# Reading the interface of a metalloprotease minibinder

A phenylalanine projects from a loop of the target, a metalloprotease from Arthrobacter, and both helices of a 94-residue minibinder gather around it. All structures and binding changes described here come from computational prediction, not measurement.

Target sequence, possibly one domain of the protein: MKLIIFRGGGFAGMVARTELDAKSLPRDDAKTFASEIARANLRDEPPPVPEKSWPDAQHYELCLEESGPTLNVRYSEESLPEDVRLLMAWVDGRPERVESIGP

Starting binder: GPLSLEEIAERVIELAEEFKRLFREWLRRQVKRIFEEAREAGLGGEAAARFIRRKLDRLMDQAEWEMRITVAYIDNFVDDSLERRFGVRFRRRR

The predicted pose of the binder on its target:
Amino acid sequence: MKLIIFRGGGFAGMVARTELDAKSLPRDDAKTFASEIARANLRDEPPPVPEKSWPDAQHYELCLEESGPTLNVRYSEESLPEDVRLLMAWVDGRPERVESIGP
Amino acid sequence: GPLSLEEIAERVIELAEEFKRLFREWLRRQVKRIFEEAREAGLGGEAAARFIRRKLDRLMDQAEWEMRITVAYIDNFVDDSLERRFGVRFRRRR
Repeated sequence: MKLIIFRGGGFAGMVARTELDAKSLPRDDAKTFASEIARANLRDEPPPVPEKSWPDAQHYELCLEESGPTLNVRYSEESLPEDVRLLMAWVDGRPERVESIGP
Repeated sequence: GPLSLEEIAERVIELAEEFKRLFREWLRRQVKRIFEEAREAGLGGEAAARFIRRKLDRLMDQAEWEMRITVAYIDNFVDDSLERRFGVRFRRRR
């Protein structure tokens, strides 16, 4: 199980890629990771993008890699579900994550 | 060619000033947007205050994350510049 988070927009105009692999986690933390992913319910249809999106609002793409096909889901800041936000915040706190920043 | 140490320091300061300017402009726009959203929703009194507080809390979380990213960008610039000039790499590129 591997989660890849792309974040774009914001004030710097950069695209950040955060990757977390469950294999890099202690067993208990890997269980928490799986629970956070399940709670986020990434297989639901995302809300439609609002007509009045701000030009520099953040946007997100989450790519979940499991034993089956990769799941890709996109959110605007306005459409971001709370449980997806909490999942991303949990990942952001992990030292085992791999981050890279593009132009 | 590779930047001198003075040029690296100069560029770090230039990047920090540019990110400070961009952050201030972005924050102004987001705060204005939040207040406009409350007004357009017809919120007043305590309902408006709760809405604005929630949106500002979220905005501060976004700002903290973006500032961490700009620090990482400057760190990468320094490490890449030192590697180019001296042939050494002290940390993994982020």

That phenylalanine is target Phe11. Each round mutates the parent, meaning the best design so far. Target residues are labelled as such, and all others belong to the binder.

## The aromatic residues and the charged rim

Q: What happens with Trp26Phe in helix 1 and Trp65His in helix 2?

A: Predicted affinity decreases. In the parent, Trp26 rests against target Phe11 and Asp56, while Trp65 covers target Arg7, Ala16 and Asp92. The variant cannot be placed reliably on the target. Smaller rings may cover these surfaces less well, but either mutation could be responsible, and neither is kept.

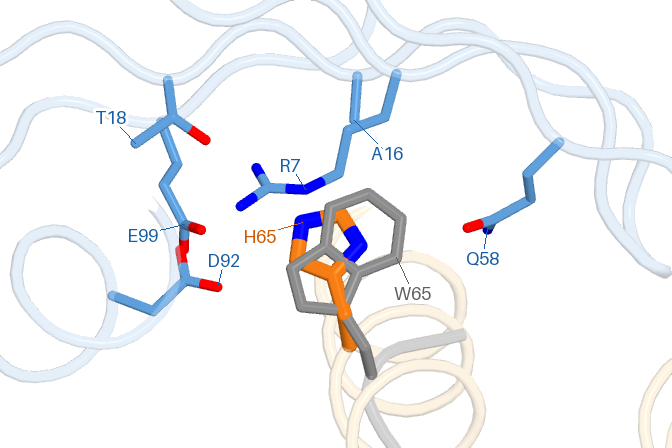
Trp65His, with the old side chain gray, the new one orange, and target residues including Arg7, Ala16 and Asp92 blue. Dashes in these pictures mark polar contacts in a single prediction; the text goes by what most predictions agree on, which may be fewer bonds.

Q: How does the binder fare with Arg33Val and Ala63Trp?

A: It is predicted to bind worse, so the parent stays. Arg33 lies against target Trp54 and forms a salt bridge with target Glu78, which valine cannot do. Ala63 has no lasting target contact, and tryptophan there might crowd its surroundings. Without a dependable model of the complex, both explanations are tentative.

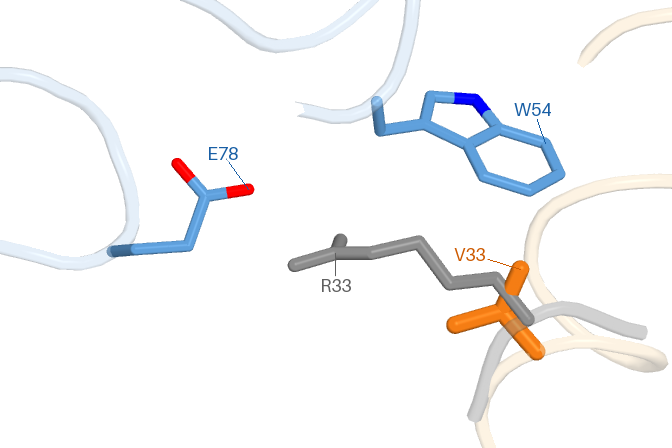
Arg33Val beside target Trp54 and Glu78.

Q: What if Trp26Phe is paired with Arg58Phe?

A: The pair is expected to reduce affinity and is dropped. Arg58, in helix 2, hydrogen-bonds to target Tyr60 and pairs with target Glu77, though it sits near the like charge of target Arg85. Phenylalanine can make neither polar bond, and the variant's placement is uncertain. Trp26Phe recurs from round 1, making it a suspect without isolating it.

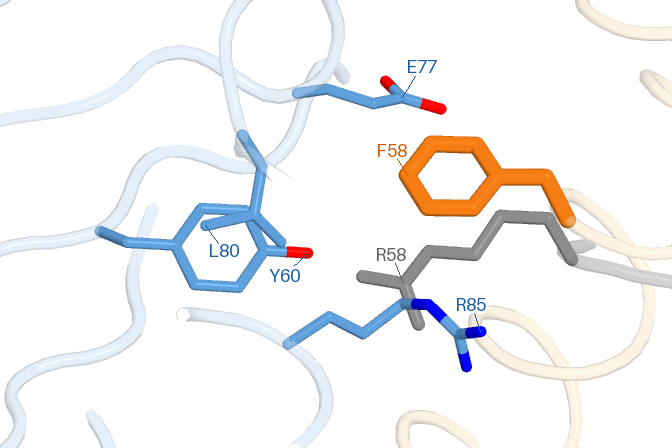
Arg58Phe among target Tyr60, Glu77, Leu80 and Arg85.

## Around the target's Phe11 loop

Q: What do Gln62Ala and Tyr73Phe do in helix 2?

A: Predicted affinity is about unchanged, and the parent stays. Alanine gives up the hydrogen bond from Gln62 to target Glu77 and only grazes target Gln58. Phe73 keeps the tyrosine's contact with target Met14 and also reaches target Ile101. Added nonpolar packing may offset the lost bond, or both changes may matter little.

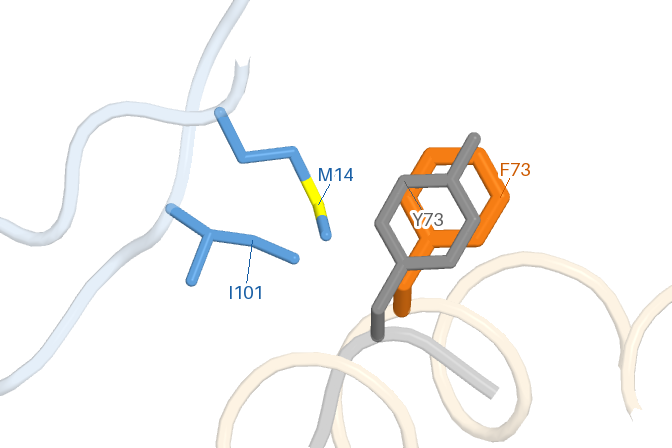
Tyr73Phe next to target Met14 and Ile101.

Q: What follows from Leu22Lys in helix 1 and Arg94Lys at the binder's tail?

A: The variant is predicted to bind about as well and is not adopted. Position 22 only brushes target Phe11 with either side chain, and the tail loses its faint touch on target Glu99, Ser100 and Ile101. The salt bridge from Arg33 to target Glu78 also disappears, suggesting that it is dispensable.

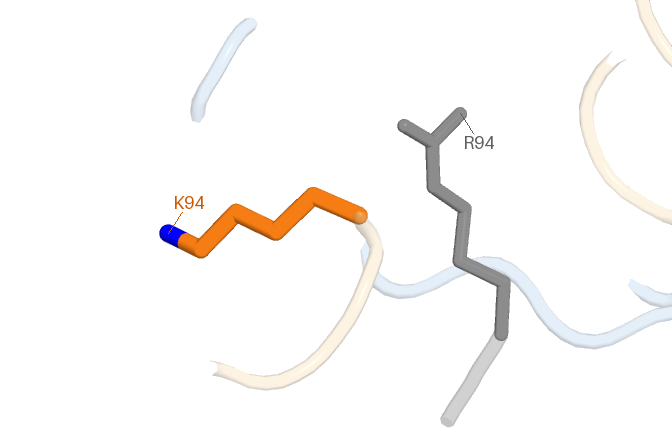
Arg94Lys, with the old binder overlaid on the new pose and no target residue near enough to draw.

Q: How do Gln30Val, Arg33Gly and Glu66Asp act together?

A: The binder is predicted to bind more weakly, and all three are discarded. No trustworthy complex emerges. Valine cannot replace the hydrogen bond from Gln30 to target Asp56, and glycine removes the side chain lying on target Trp54. Glu66 nestles against target Gly10 and Phe11 and bonds to target Gln58, a reach the shorter aspartate may lack.

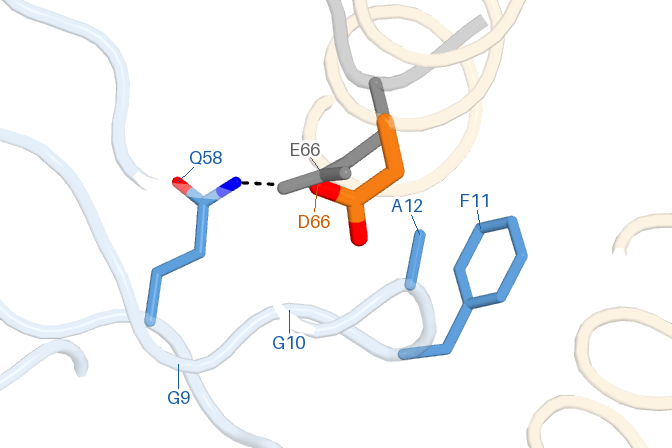
Glu66Asp beside target Gly10, Phe11, Ala12 and Gln58.

Q: What is the effect of Phe19Gln and Phe23Met in helix 1?

A: Predicted affinity holds roughly level, leaving the parent in place. Gln19 keeps the contact with target Ala12 but loses target Met14, while Met23 still meets target Phe11. Elsewhere, Glu66 gains a hydrogen bond to the backbone of target Ala12. Flexible, nonpolar methionine seems able to stand in for the ring at 23.

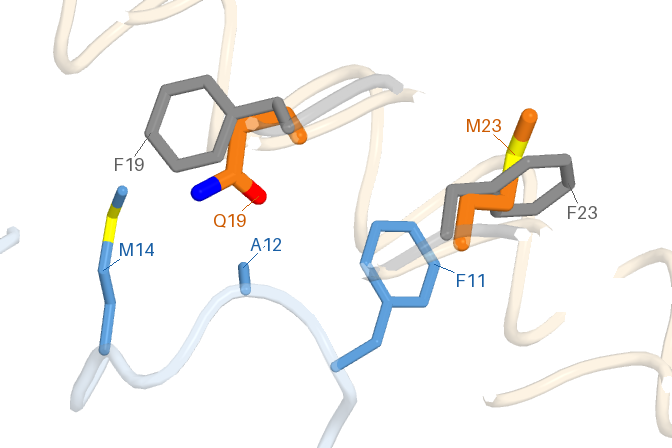
Phe19Gln and Phe23Met with target Phe11, Ala12 and Met14.

## The region around target Glu77

Q: What comes of Gln30Lys, Arg58Phe and Ala72Leu?

A: The design is predicted to bind better and becomes the parent. Where Gln30 bonded to target Asp56, Lys30 bonds to that residue's backbone and adds a salt bridge with target Glu77. Phe58 trades the arginine's polar bonds for packing against target Leu80 and Arg85, removing a close pairing of positive charges. Leu72 reaches target Ser100, whereas alanine only skimmed target Ile101.

Plausibly, lysine takes over the pairing with target Glu77 and frees position 58 to be hydrophobic. No mutation earns the credit alone, and Arg58Phe also appears in the unsuccessful round 3.

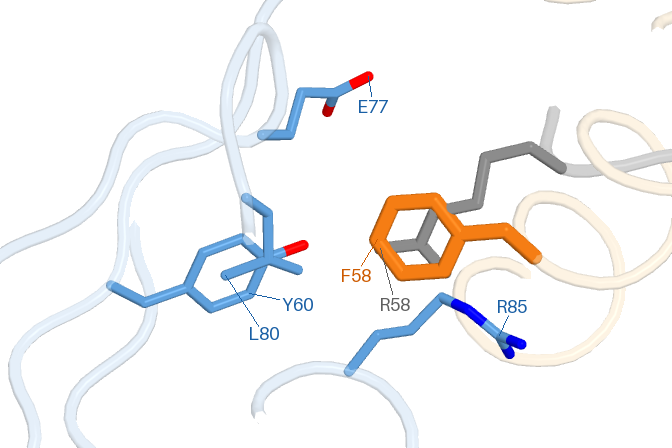
Arg58Phe with target Tyr60, Glu77, Leu80 and Arg85.

Q: How does this parent respond to Lys30Gln and Arg94Gln?

A: Predicted affinity decreases sharply, and both are rejected. The binder no longer settles into a clear position. Neutral glutamine cannot form the salt bridge from position 30 to target Glu77, and Arg58 is no longer there to supply one. That seems the likelier cause, since Arg94 hardly meets the target, but the tail mutation cannot be excluded.

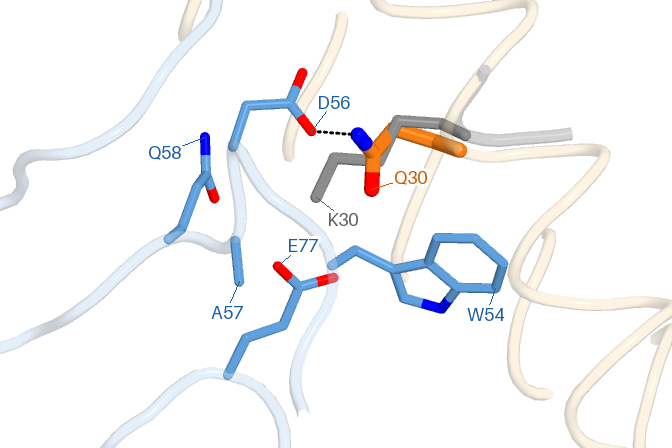
Lys30Gln near target Trp54, Asp56 and Glu77.

## The target's strands and neighboring loops

Q: What results from Trp26Lys with Trp65Tyr?

A: This variant is predicted to bind worse and is set aside. Lys26 still lies on target Phe11, and it adds contact with target Asp56 and a bond to the backbone of target Gly9. Tyr65 keeps target Arg7 and Ala16, hydrogen-bonding to the former, but loses target Asp92. The new bonds may not repay the loss of a broad ring against target Phe11.

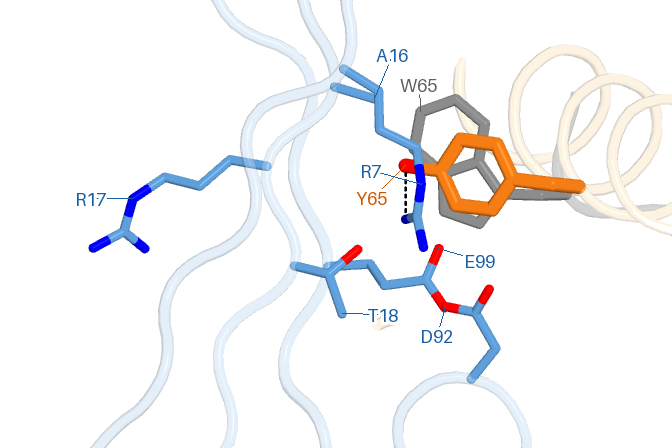
Trp65Tyr with target Arg7, Ala16, Thr18 and Asp92.

Q: What about Gln62Thr, Glu66Phe and Arg68Asn, all in helix 2?

A: They are expected to reduce affinity greatly, so the parent stands. In it, Gln62 hydrogen-bonds to target Gln58, Tyr60 and Glu77, Glu66 bonds to target Gln58, and Arg68 pairs with target Glu99. The variant has no credible bound arrangement. Shorter side chains at 62 and 68 and a bulky ring at 66 probably disrupt this polar network.

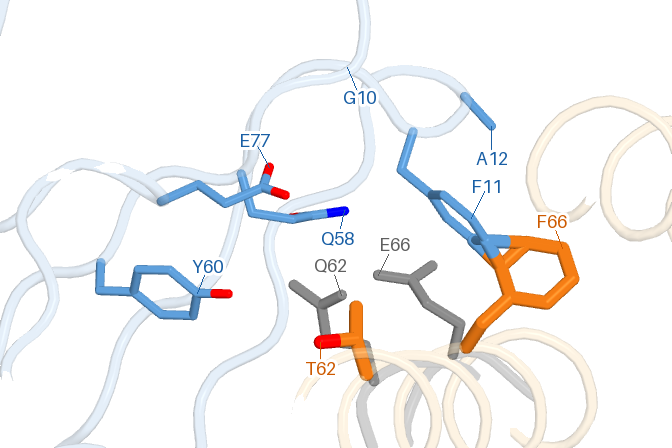
Glu66Phe and Gln62Thr near target Phe11, Gln58, Tyr60 and Glu77.

Q: What happens when Trp65Tyr comes with Met67Ile?

A: Predicted affinity increases, and both pass into the new parent. Tyr65 stays on target Arg7 and Ala16, leaves target Asp92 and hydrogen-bonds to target Thr18. Position 67 makes no consistent target contact before or after. A six-membered ring may suit this strand surface, though isoleucine could contribute indirectly. The comparison points to Trp26Lys as the likely liability in round 10.

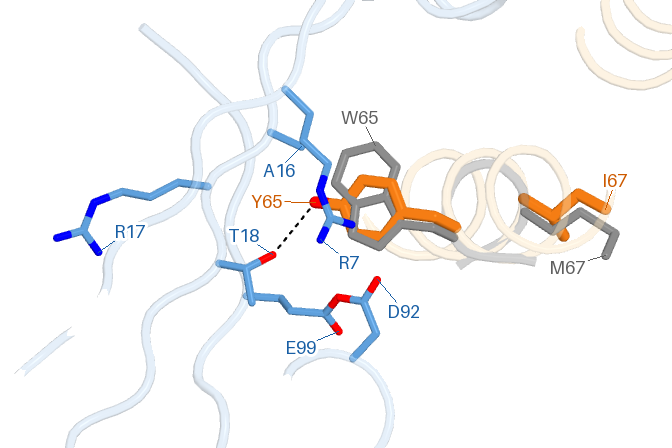
Trp65Tyr and Met67Ile, shown with target Arg7, Ala16, Thr18 and Asp92.

Q: Where do Phe23Tyr, Lys30Thr and Leu72Pro lead?

A: The binder is predicted to bind far more weakly, and none is retained. Its position is unresolved, but each mutation carries a risk. Tyrosine brings a hydroxyl to the nonpolar contact with target Phe11, and threonine cannot form a salt bridge with target Glu77. Proline may distort helix 2 where Leu72 meets target Ser100 and Ile101.

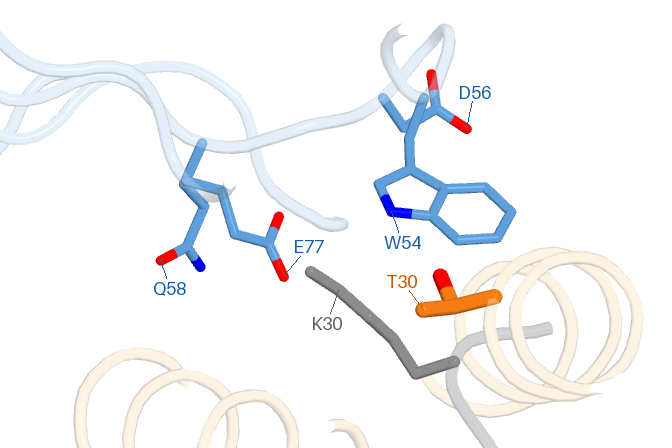
Lys30Thr beside target Trp54, Asp56, Gln58 and Glu77.

Q: How does a variant with Gln62Leu, Glu66Ala and Arg94Ile compare?

A: It is predicted to bind much worse and is dropped, with no reliable complex to inspect. Leucine cannot make the hydrogen bonds of Gln62, and alanine offers little to target Gly10, Phe11 or Gln58. Arg94 has little contact to lose. Damage at 62 and 66 is the plausible cause, although an earlier parent tolerates Gln62Ala in round 4.

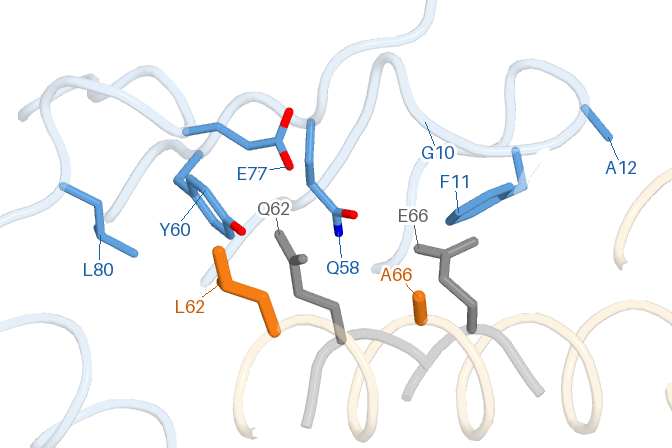
Gln62Leu and Glu66Ala with target Phe11, Gln58, Tyr60 and Glu77.

Q: What do Phe23Trp and Arg94Asn bring?

A: Predicted affinity decreases, and the parent is kept. Trp23 still contacts target Phe11, which gains Ile67 as a neighbor and loses Leu22. Asn94 gives up the tail's glancing contact. The larger ring may disturb local packing, but the contacts do not clearly explain the result.

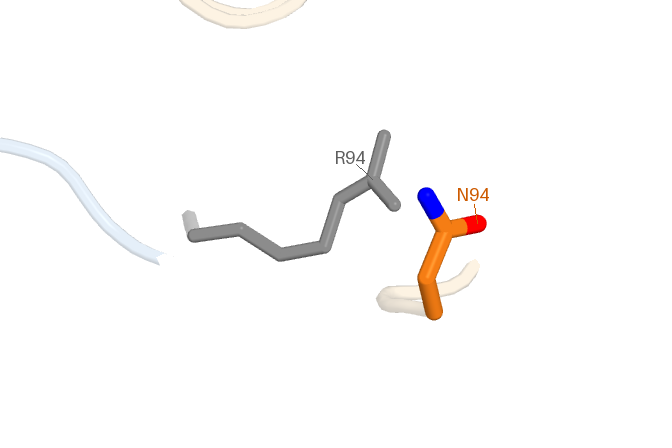
Arg94Asn, with the old binder superimposed on the new pose and no target residue within drawing range.

Q: What is the outcome of Ile69Leu with Arg94Val?

A: The pair is expected to reduce affinity and is not carried forward. Ile69, in helix 2, fits among target Met14, Ala16 and Ile101, while leucine retains only target Ala16. Phe19 also loses target Met14, though Val94 picks up target Val98. Leucine and isoleucine are the same size, so the position of the branch probably matters here.

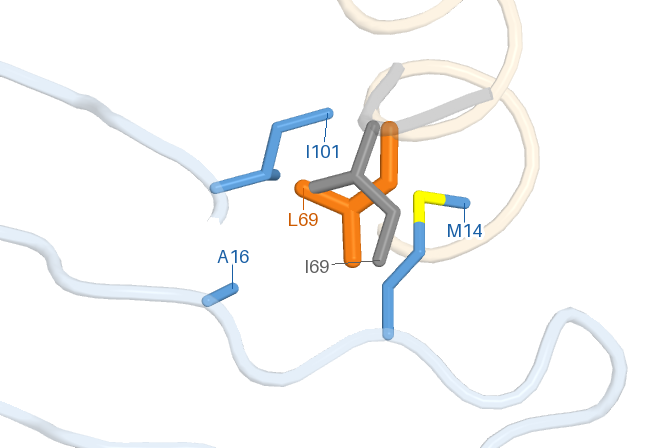
Ile69Leu among target Met14, Ala16 and Ile101.

Q: How do Ala47Glu and Tyr65Phe, both in helix 2, affect the design?

A: It is predicted to bind more tightly and becomes the parent. Phe65 remains against target Arg7 and Ala16 without the bond to target Thr18, suggesting that the hydroxyl is unnecessary. Position 47 has no stable target contact in either form, and Gln62 and Glu66 lose their bonds to target Gln58. These contacts do not explain the gain, and neither mutation is tested alone.

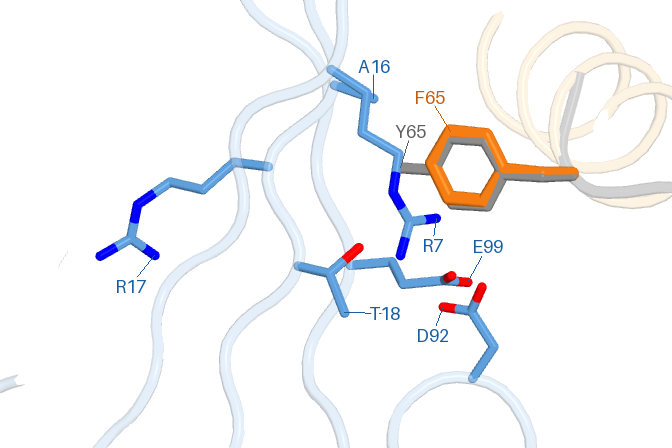
Tyr65Phe with target Arg7, Ala16 and Thr18.

## The whole interface

The best design comes from round 17 and is predicted to bind far better than the start. It carries Gln30Lys, Ala47Glu, Arg58Phe, Trp65Phe, Met67Ile and Ala72Leu.

Final binder: GPLSLEEIAERVIELAEEFKRLFREWLRRKVKRIFEEAREAGLGGEEAARFIRRKLDFLMDQAEFEIRITVLYIDNFVDDSLERRFGVRFRRRR

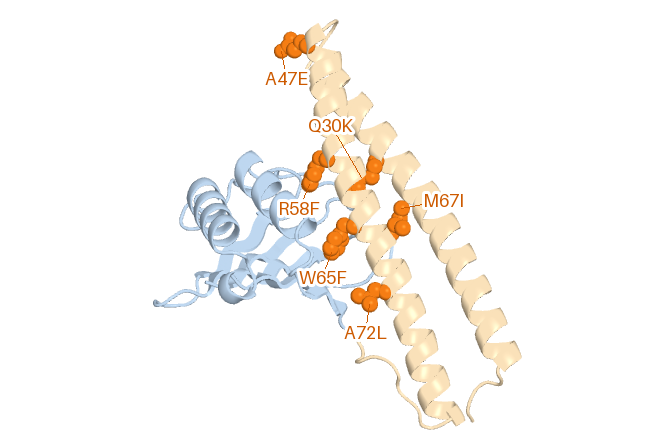
The final complex, with the target pale blue, the binder pale orange, and side chains that differ from the start as orange spheres.

Because every round combines mutations, the preferences at single positions are inferences. Around target Phe11 and Met14, the predictions favor a largely nonpolar cradle built from Phe19, Phe23, Trp26, Thr70 and Tyr73, with Glu66 bonding to the loop's backbone. Positions 19, 23 and 73 allow some variation. Along the target's strands, the favored side chains are a plain aromatic ring at 65, isoleucine at 69 and leucine at 72.

The polar side calls for complementary charges and hydrogen bonds. Lys30 and Gln62 engage target Glu77, Arg29 pairs with target Asp56, and Arg68 with target Glu99. Target Arg85 is met by hydrophobic Phe58 and acidic Asp61.

The predictions disfavor designs that replace Trp26 or Glu66, enlarge Phe23, alter the branching at 69 or put proline at 72. Once position 58 is hydrophobic, they strongly favor the designs that keep a positive charge at 30.